# Fitting an antibody to a polar surface on an integrase domain

A surface rich in arginine, asparagine and threonine poses a chemical problem: its polar groups already have partners in water, and a binder must replace those it displaces. Such a site, formed by a helix and nearby loops, was offered here by an integrase arm-type DNA-binding domain-containing protein from Campylobacterales. The binder was an antibody Fv. All structures and outcomes, whether gains, losses or ties, were estimated by computation rather than measured.

Target sequence: MPRVVTPLNTKQIEALKPQEKAYTKADGNGLQLLIKPNGSKLWEFIYKSPTYPNKRRKTSFGTFPNTTLKTARNKRTEYITKIRNNIDPLDEKQEAKLLNPNYAIEPH

Starting antibody: VH: QVQLVQSGAEVKKPGASVKVSCKASGYTFTTYSIHWVRQAPGQGLEWMGNINAKSGNTNYAEKFKNRVTMTRDTSISTAYMELSRLRSDDTAVYYCARNYNGSGMAYWGQGTLVTVSS VL: DIVMTQSPLSLPVTPGEPASISCRSSQNLNQSGDIALVEWYLQKPGQSPQLLIYKVSNRASGVPDRFSGSGSGTDFTLKISRVEAEDVGVYYCFQLTQYPLTFGQGTKVEIK

Antibody residues carry H: for the heavy chain or L: for the light chain, and target residues have no prefix. Numbering is sequential along each chain. Each trial applied several substitutions to the baseline, the best design up to that point.

At the start, H:S33, H:H35, H:N50 and the backbone of H:S103 hydrogen-bonded to R84–N86, where the target helix ended. H:N52 and H:N57 reached N86 and the loop bearing P50 and T51. CDR-L3 met R84, while CDR-L1 met D27, N29 and R76.

## Along the helix and its neighboring loops

Trial 1 combined H:Y32T, H:N52Q, L:L96I and L:Q98T, and ranked lower. The variant could not be placed reliably on the target. H:N52 in CDR-H2 had hydrogen-bonded to T51 and the N86 backbone, and the longer glutamine may have overshot them. Branching at L:96 could also have disturbed packing against T81 and R84. The other two positions had made only glancing contact.

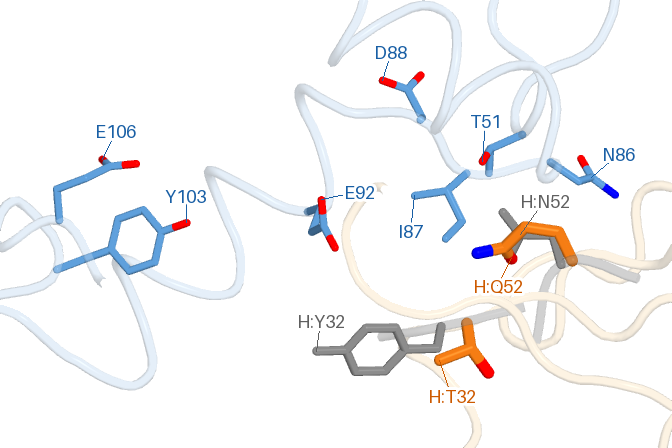
H:N52Q and H:Y32T near T51, N86 and I87, with old side chains gray, new ones orange and target residues blue. Dashes in these pictures mark polar contacts in a single prediction; the description keeps to bonds found in a majority of the models.

In trial 2, H:T31N, H:Y100F, H:S103E and L:L96F were together predicted to be harmful. H:N31 gained packing against E95, but the CDR-H3 backbone hydrogen bond from H:103 to N85 disappeared. L:F96 kept T81 while losing R84, and H:S33 lost its packing with I87. H:100 had no consistent contact either way. A peripheral gain apparently did not repay losses at the center.

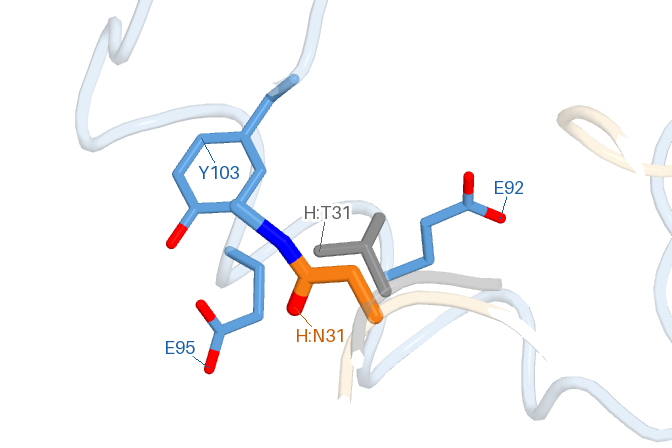
H:T31N near E92 and E95.

Trial 3 introduced H:Y100D, H:G104A and L:S32N, and ranked higher, becoming the baseline. In CDR-L1, L:N32 kept the backbone bond to R76, exchanged a bond to the D27 backbone for one to the V5 backbone, and rested against G28. Its longer reach may have helped. H:D100 and H:A104 only grazed N85, and H:H35 lost packing there but kept its hydrogen bond. No single substitution could be credited.

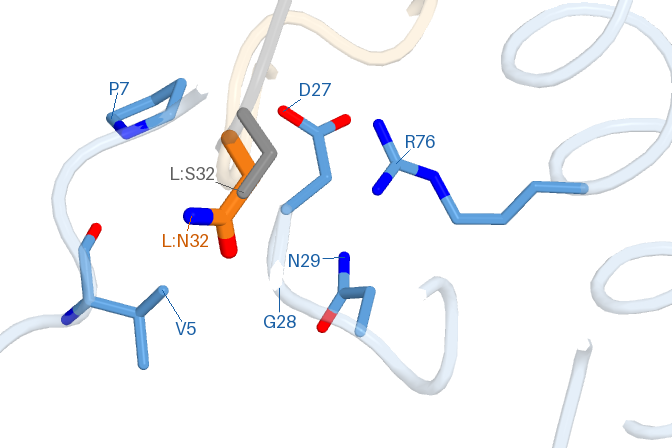
L:S32N among V5, D27, G28 and R76.

Trial 4, with H:D100E, H:A104G, L:N32S and L:Y99W, was predicted to be harmless but no improvement, so the baseline stood. Serine at L:32 gave up the V5 bond. Tryptophan at L:99 still lay against R84 but lost the bond to its backbone, while H:S55 lost packing with T51. New contacts from L:L37 to I80 and T81, and from the H:N50 backbone to N86, may have compensated.

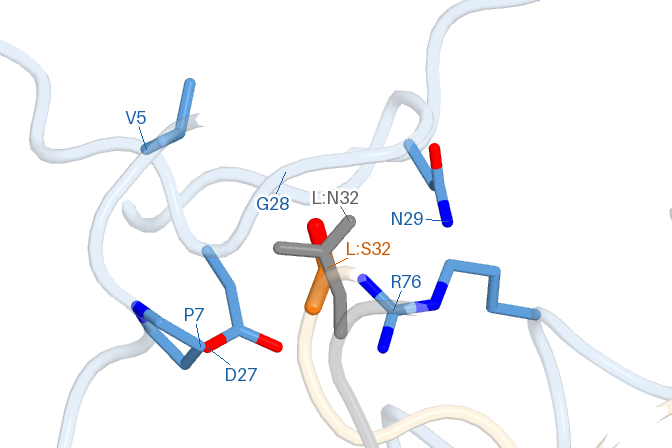
L:N32S beside V5, G28, N29 and R76.

## Heavy-chain loops around N85 and N86

The substitutions of trial 5, H:H35Y, H:G102D, H:S103D and L:I35V, were computed to be strongly unfavorable and yielded no dependable complex. H:H35 and the H:S103 backbone had both hydrogen-bonded to N85, whereas H:G102 and L:I35 had merely brushed the helix. A larger ring at H:35 or a charge at H:103 could have disrupted the fit around N85.

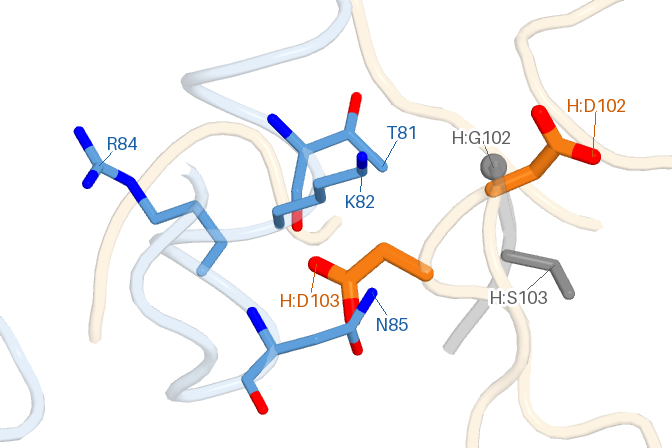
H:S103D and H:G102D, drawn on the baseline near T81, K82 and N85.

Trial 6 altered CDR-H2 with H:N52I, H:S55Y and H:N59D, and ranked far lower, with its position on the target unresolved. Isoleucine could not reproduce the side-chain hydrogen bond from H:N52 to the N86 backbone. Tyrosine also added considerable bulk where H:S55 had rested against T51. Either change might have displaced the loop.

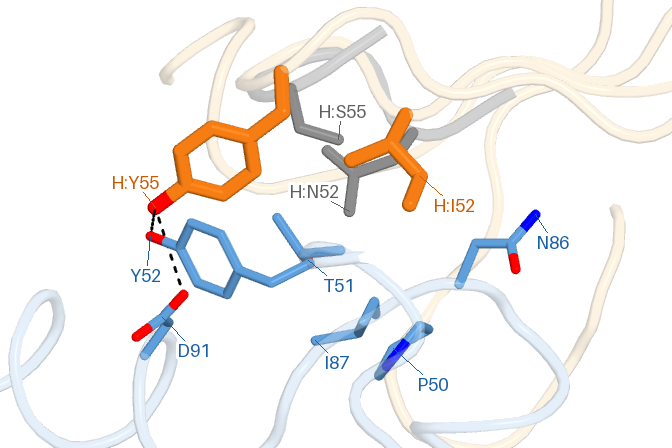
H:N52I and H:S55Y near P50, T51 and N86.

H:Y32T, H:S33W, H:N57Y and L:K55R, tested in trial 7, were expected to hurt badly. No credible binding geometry emerged. The small H:S33 of CDR-H1 had bonded to the backbones of N85 and N86, a close approach that probably left no room for tryptophan. Tyrosine at H:57 also removed an amide suited to the P50 backbone.

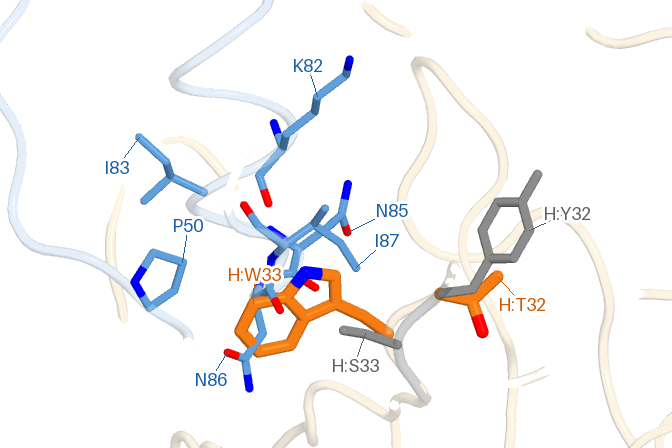
H:S33W and H:Y32T, drawn on the baseline near N85, N86 and I87.

## Where both chains met the helix

Trial 8 made H:N50E, L:D34T and L:Y99V, a set predicted to be very harmful. Its placement was uncertain, and all three original residues had held polar contacts. H:N50 had bridged the R84 backbone and N86, L:D34 had paired with R76 and bonded to N29, and L:Y99 had bonded to the R84 backbone. Glutamate normally cannot donate a hydrogen bond to a backbone carbonyl, and valine has no polar side-chain group.

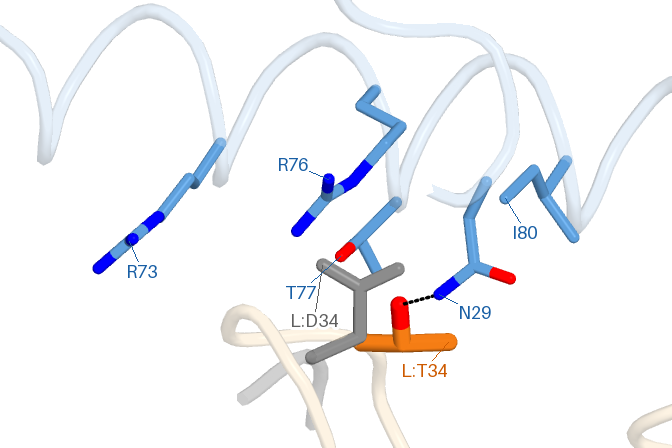
L:D34T near N29, R73, R76 and T77.

With H:T31H, H:T58L, H:D100S and L:I35T, trial 9 ranked much lower and gave no trustworthy arrangement. These residues had only skimmed the target: H:T31 near I87, E92 and E95, H:T58 near N86, H:D100 near N85 and L:I35 near T77. The contacts did not explain so large a decline.

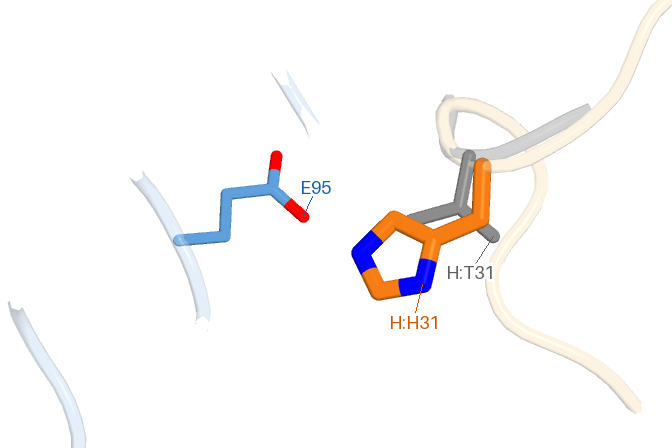
H:T31H, drawn on the baseline near E95.

Trial 10 brought together H:S33E, H:K54S, H:D100P and L:N32A, and was computed to be highly unfavorable. The complex was left undefined. The set removed the H:S33 hydroxyl beside N85 and N86, the H:K54 salt bridge with E95, and the L:N32 amide that had reached V5. Proline may also have constrained CDR-H3, so several causes were plausible.

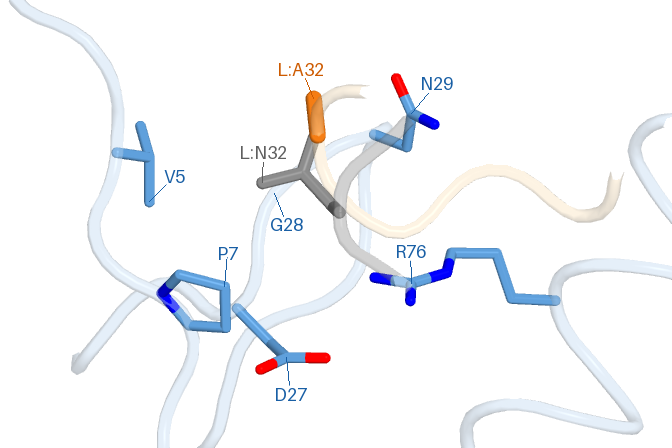
L:N32A, drawn on the baseline near V5, G28 and R76.

In trial 11, H:T31S, H:N52L and H:N59R were expected to hurt severely, and the antibody found no well-supported position. H:T31 and H:N59 had been marginal contacts, but H:N52 had bonded to the N86 backbone. Leucine resembles asparagine in shape while lacking its polarity. Together with the glutamine and isoleucine variants, this suggested a preference for a short amide, though H:52 was never changed alone.

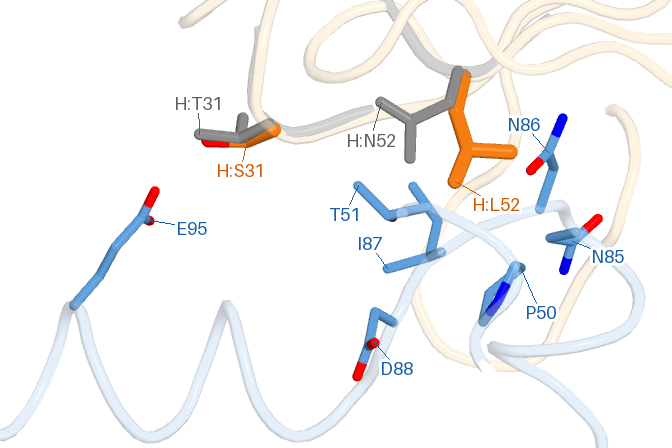
H:N52L and H:T31S, drawn on the baseline near T51, N86 and E95.

## CDR-L1 and the arginine-bearing face

Trial 12 tested H:T31S, H:S103T, L:D34S and L:T97L, which were predicted to be helpful and entered the baseline. L:S34 gave up the R76 salt bridge and the N29 bond, but hydrogen-bonded to R76, T77 and the R73 backbone. The smaller residue may have let CDR-L1 settle closer: L:Q31 gained a backbone bond to R76, and L:N32 gained contacts with P7 and D27. H:T103 and L:L97 preserved their backbone bonds to N85 and R84, although H:S55 loosened from T51. The presence of H:T31S here made it an unlikely cause of the previous decline.

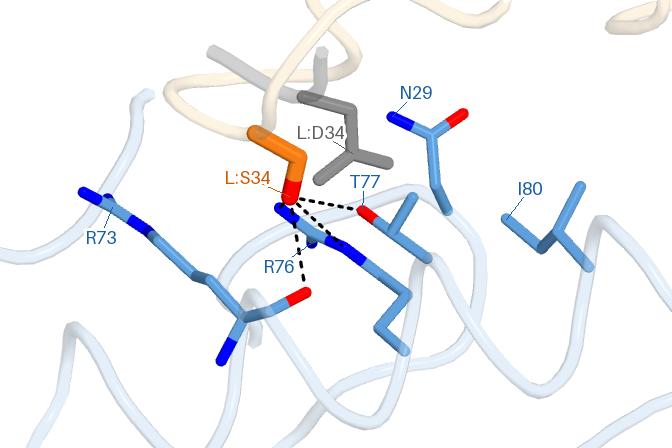
L:D34S beside N29, R73, R76 and T77.

Trial 13, comprising H:S33M, H:S55M, H:N59D and L:Q31D, ranked far lower. The antibody shifted, forming salt bridges from H:D59 to K48 and from L:D31 to R73. The methionines lay against N86 and T51, and H:N52 made new bonds. However, H:33 lost its bonds to the N85 and N86 backbones, H:H35 lost N85, and H:N50 lost its bonds to R84 and N86. New charge pairs evidently could not replace that network.

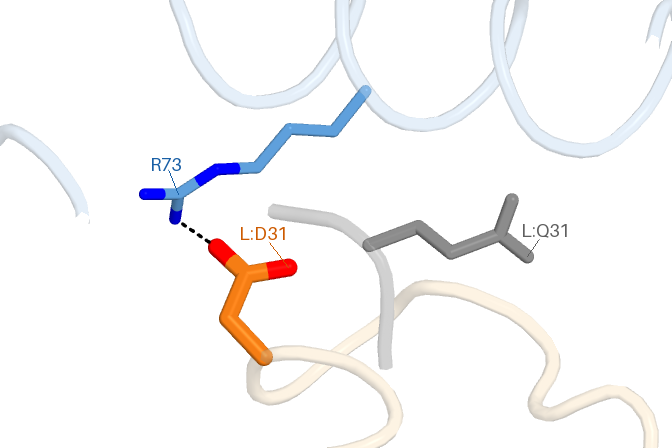
L:Q31D near R73, with the two antibodies superimposed.

L:Q31V, L:G33R and L:L96R, the substitutions of trial 14, were computed to be strongly unfavorable. No reliable complex was obtained. L:G33 had lain close to R73 and L:L96 against R84, so each new arginine risked repulsion from a target arginine. Valine also changed the side chain that had rested against N29.

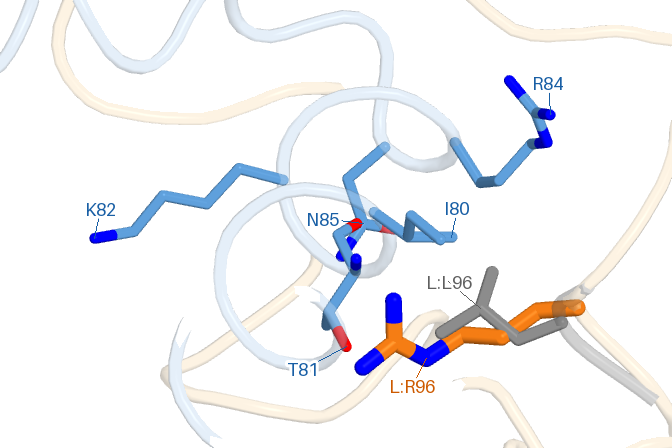
L:L96R, drawn on the baseline near T81 and R84.

## Contacts from R84 to the P50 loop

Trial 15 combined H:N50S, L:L37P and L:Y99K, and was predicted to be very harmful, leaving the orientation in doubt. Serine was probably too short to bridge R84 and N86, and proline replaced a leucine that had covered T77 and I80. Lysine put a positive charge where the L:Y99 ring had lain against R84 and its hydroxyl had reached the I83 and R84 backbones.

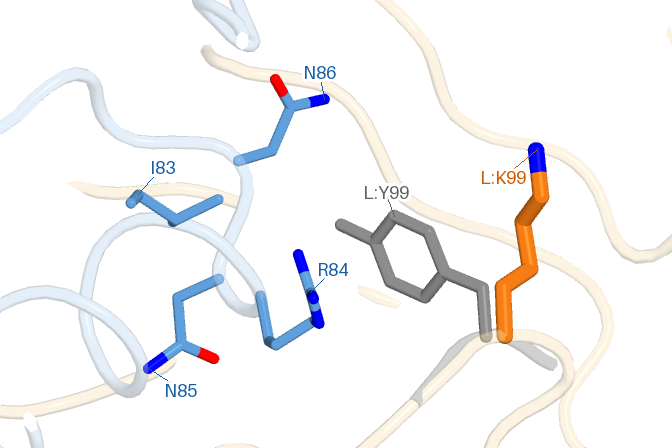
L:Y99K, drawn on the baseline near I83 and R84.

Trial 16 used H:N50W, H:N57Y, H:N99T and L:Y99W, and ranked much lower without a convincing placement. L:Y99W had been tolerated in trial 4, so suspicion fell more on the heavy chain. Its three asparagines had contacted P50, T51 and R84–N86, and large rings at H:50 and H:57 may have crowded that polar patch.

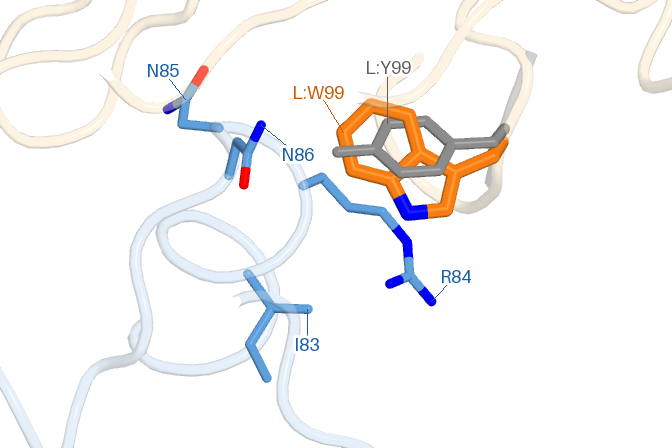
L:Y99W, drawn on the baseline near I83, R84 and N85.

H:S31Y, H:N57D and L:S34R in trial 17 were expected to hurt greatly, and the model again settled on no firm geometry. Aspartate kept the shape of H:N57 but lacked a donor for the P50 backbone. Arginine replaced the compact L:S34 beside R73, R76 and T77, probably adding both crowding and repulsion. H:S31 had only brushed I87.

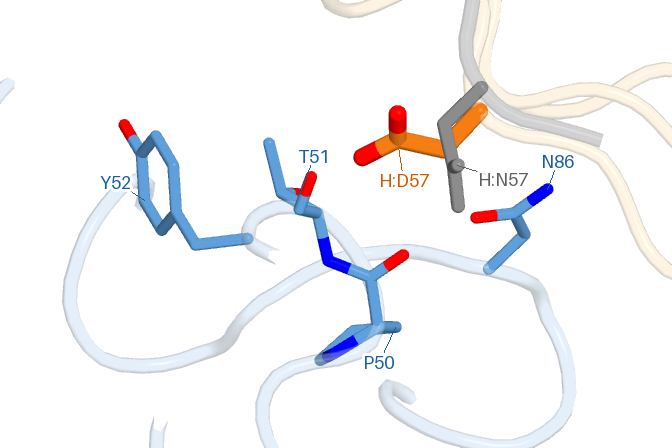
H:N57D, drawn on the baseline near P50, T51 and N86.

## The edge at N29 and R73

Trial 18 introduced H:A53L, H:G102D, L:Q31L and L:G33D, and ranked higher, so all four were kept. L:D33 formed a salt bridge with R73, which glycine had only grazed, and this was a plausible source of the gain. L:L31 preserved the N29 packing and the backbone bond to R76. L:N32 exchanged its bonds to V5 and D27 for packing with R73, while H:N52 and H:S55 regained T51 and H:N57 lost it. H:L53 made no consistent contact and H:D102 only skimmed T81. H:G102D was therefore unlikely to have caused the decline in trial 5 by itself.

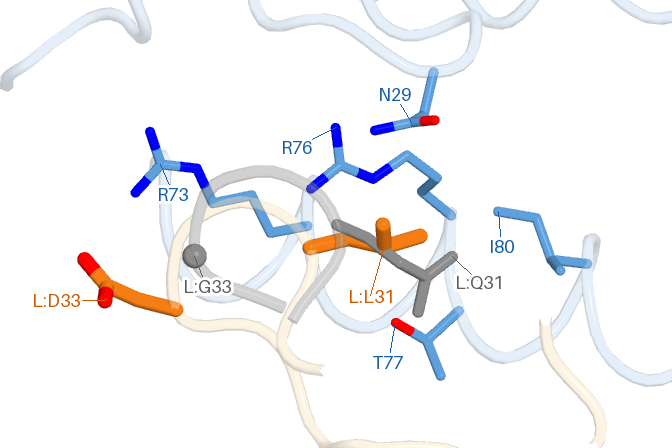
L:Q31L and L:G33D near N29, R73 and R76.

## The resulting interface

The best design carried the substitutions of trials 3, 12 and 18. It ranked far higher than the start, although its predicted interface was only moderately confident.

Final antibody: VH: QVQLVQSGAEVKKPGASVKVSCKASGYTFTSYSIHWVRQAPGQGLEWMGNINLKSGNTNYAEKFKNRVTMTRDTSISTAYMELSRLRSDDTAVYYCARNDNDTAMAYWGQGTLVTVSS VL: DIVMTQSPLSLPVTPGEPASISCRSSQNLNLNDSIALVEWYLQKPGQSPQLLIYKVSNRASGVPDRFSGSGSGTDFTLKISRVEAEDVGVYYCFQLLQYPLTFGQGTKVEIK

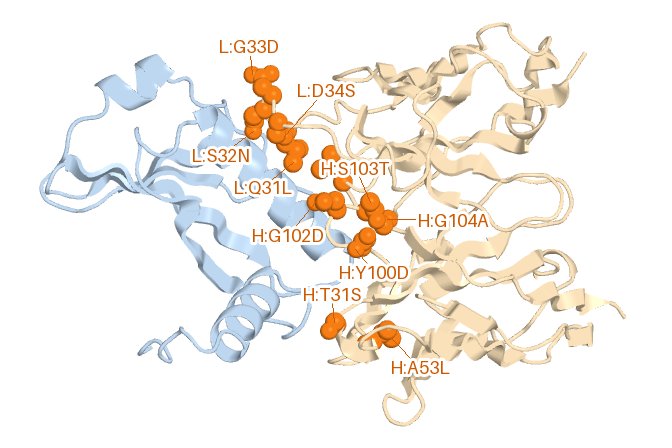
The whole final complex, with the target pale blue, the antibody pale orange and side chains that differ from the start as orange spheres.

Because substitutions came in groups, the preferences at individual positions remained inferences. The predictions favored preserving the hydrogen-bond network around R84, N85 and N86: a small hydroxyl at H:33, histidine at H:35, and short amides at H:50, H:52 and H:57. H:103 and L:97 contributed through their backbones and accepted threonine and leucine, respectively. R84 was best matched by leucine at L:96 and an aromatic ring at L:99, with tyrosine also bonding to the target backbone.

Further along the helix, the predictions favored aspartate at L:33 opposite R73, compact polar residues at L:32 and L:34 near R76 and T77, and leucine at L:37. Lysine at H:54 complemented E95. The changes to avoid were bulky or donor-lacking side chains in the central network, positive charges facing R73, R76 or R84, and new salt bridges gained at the expense of the hydrogen bonds at the helix end.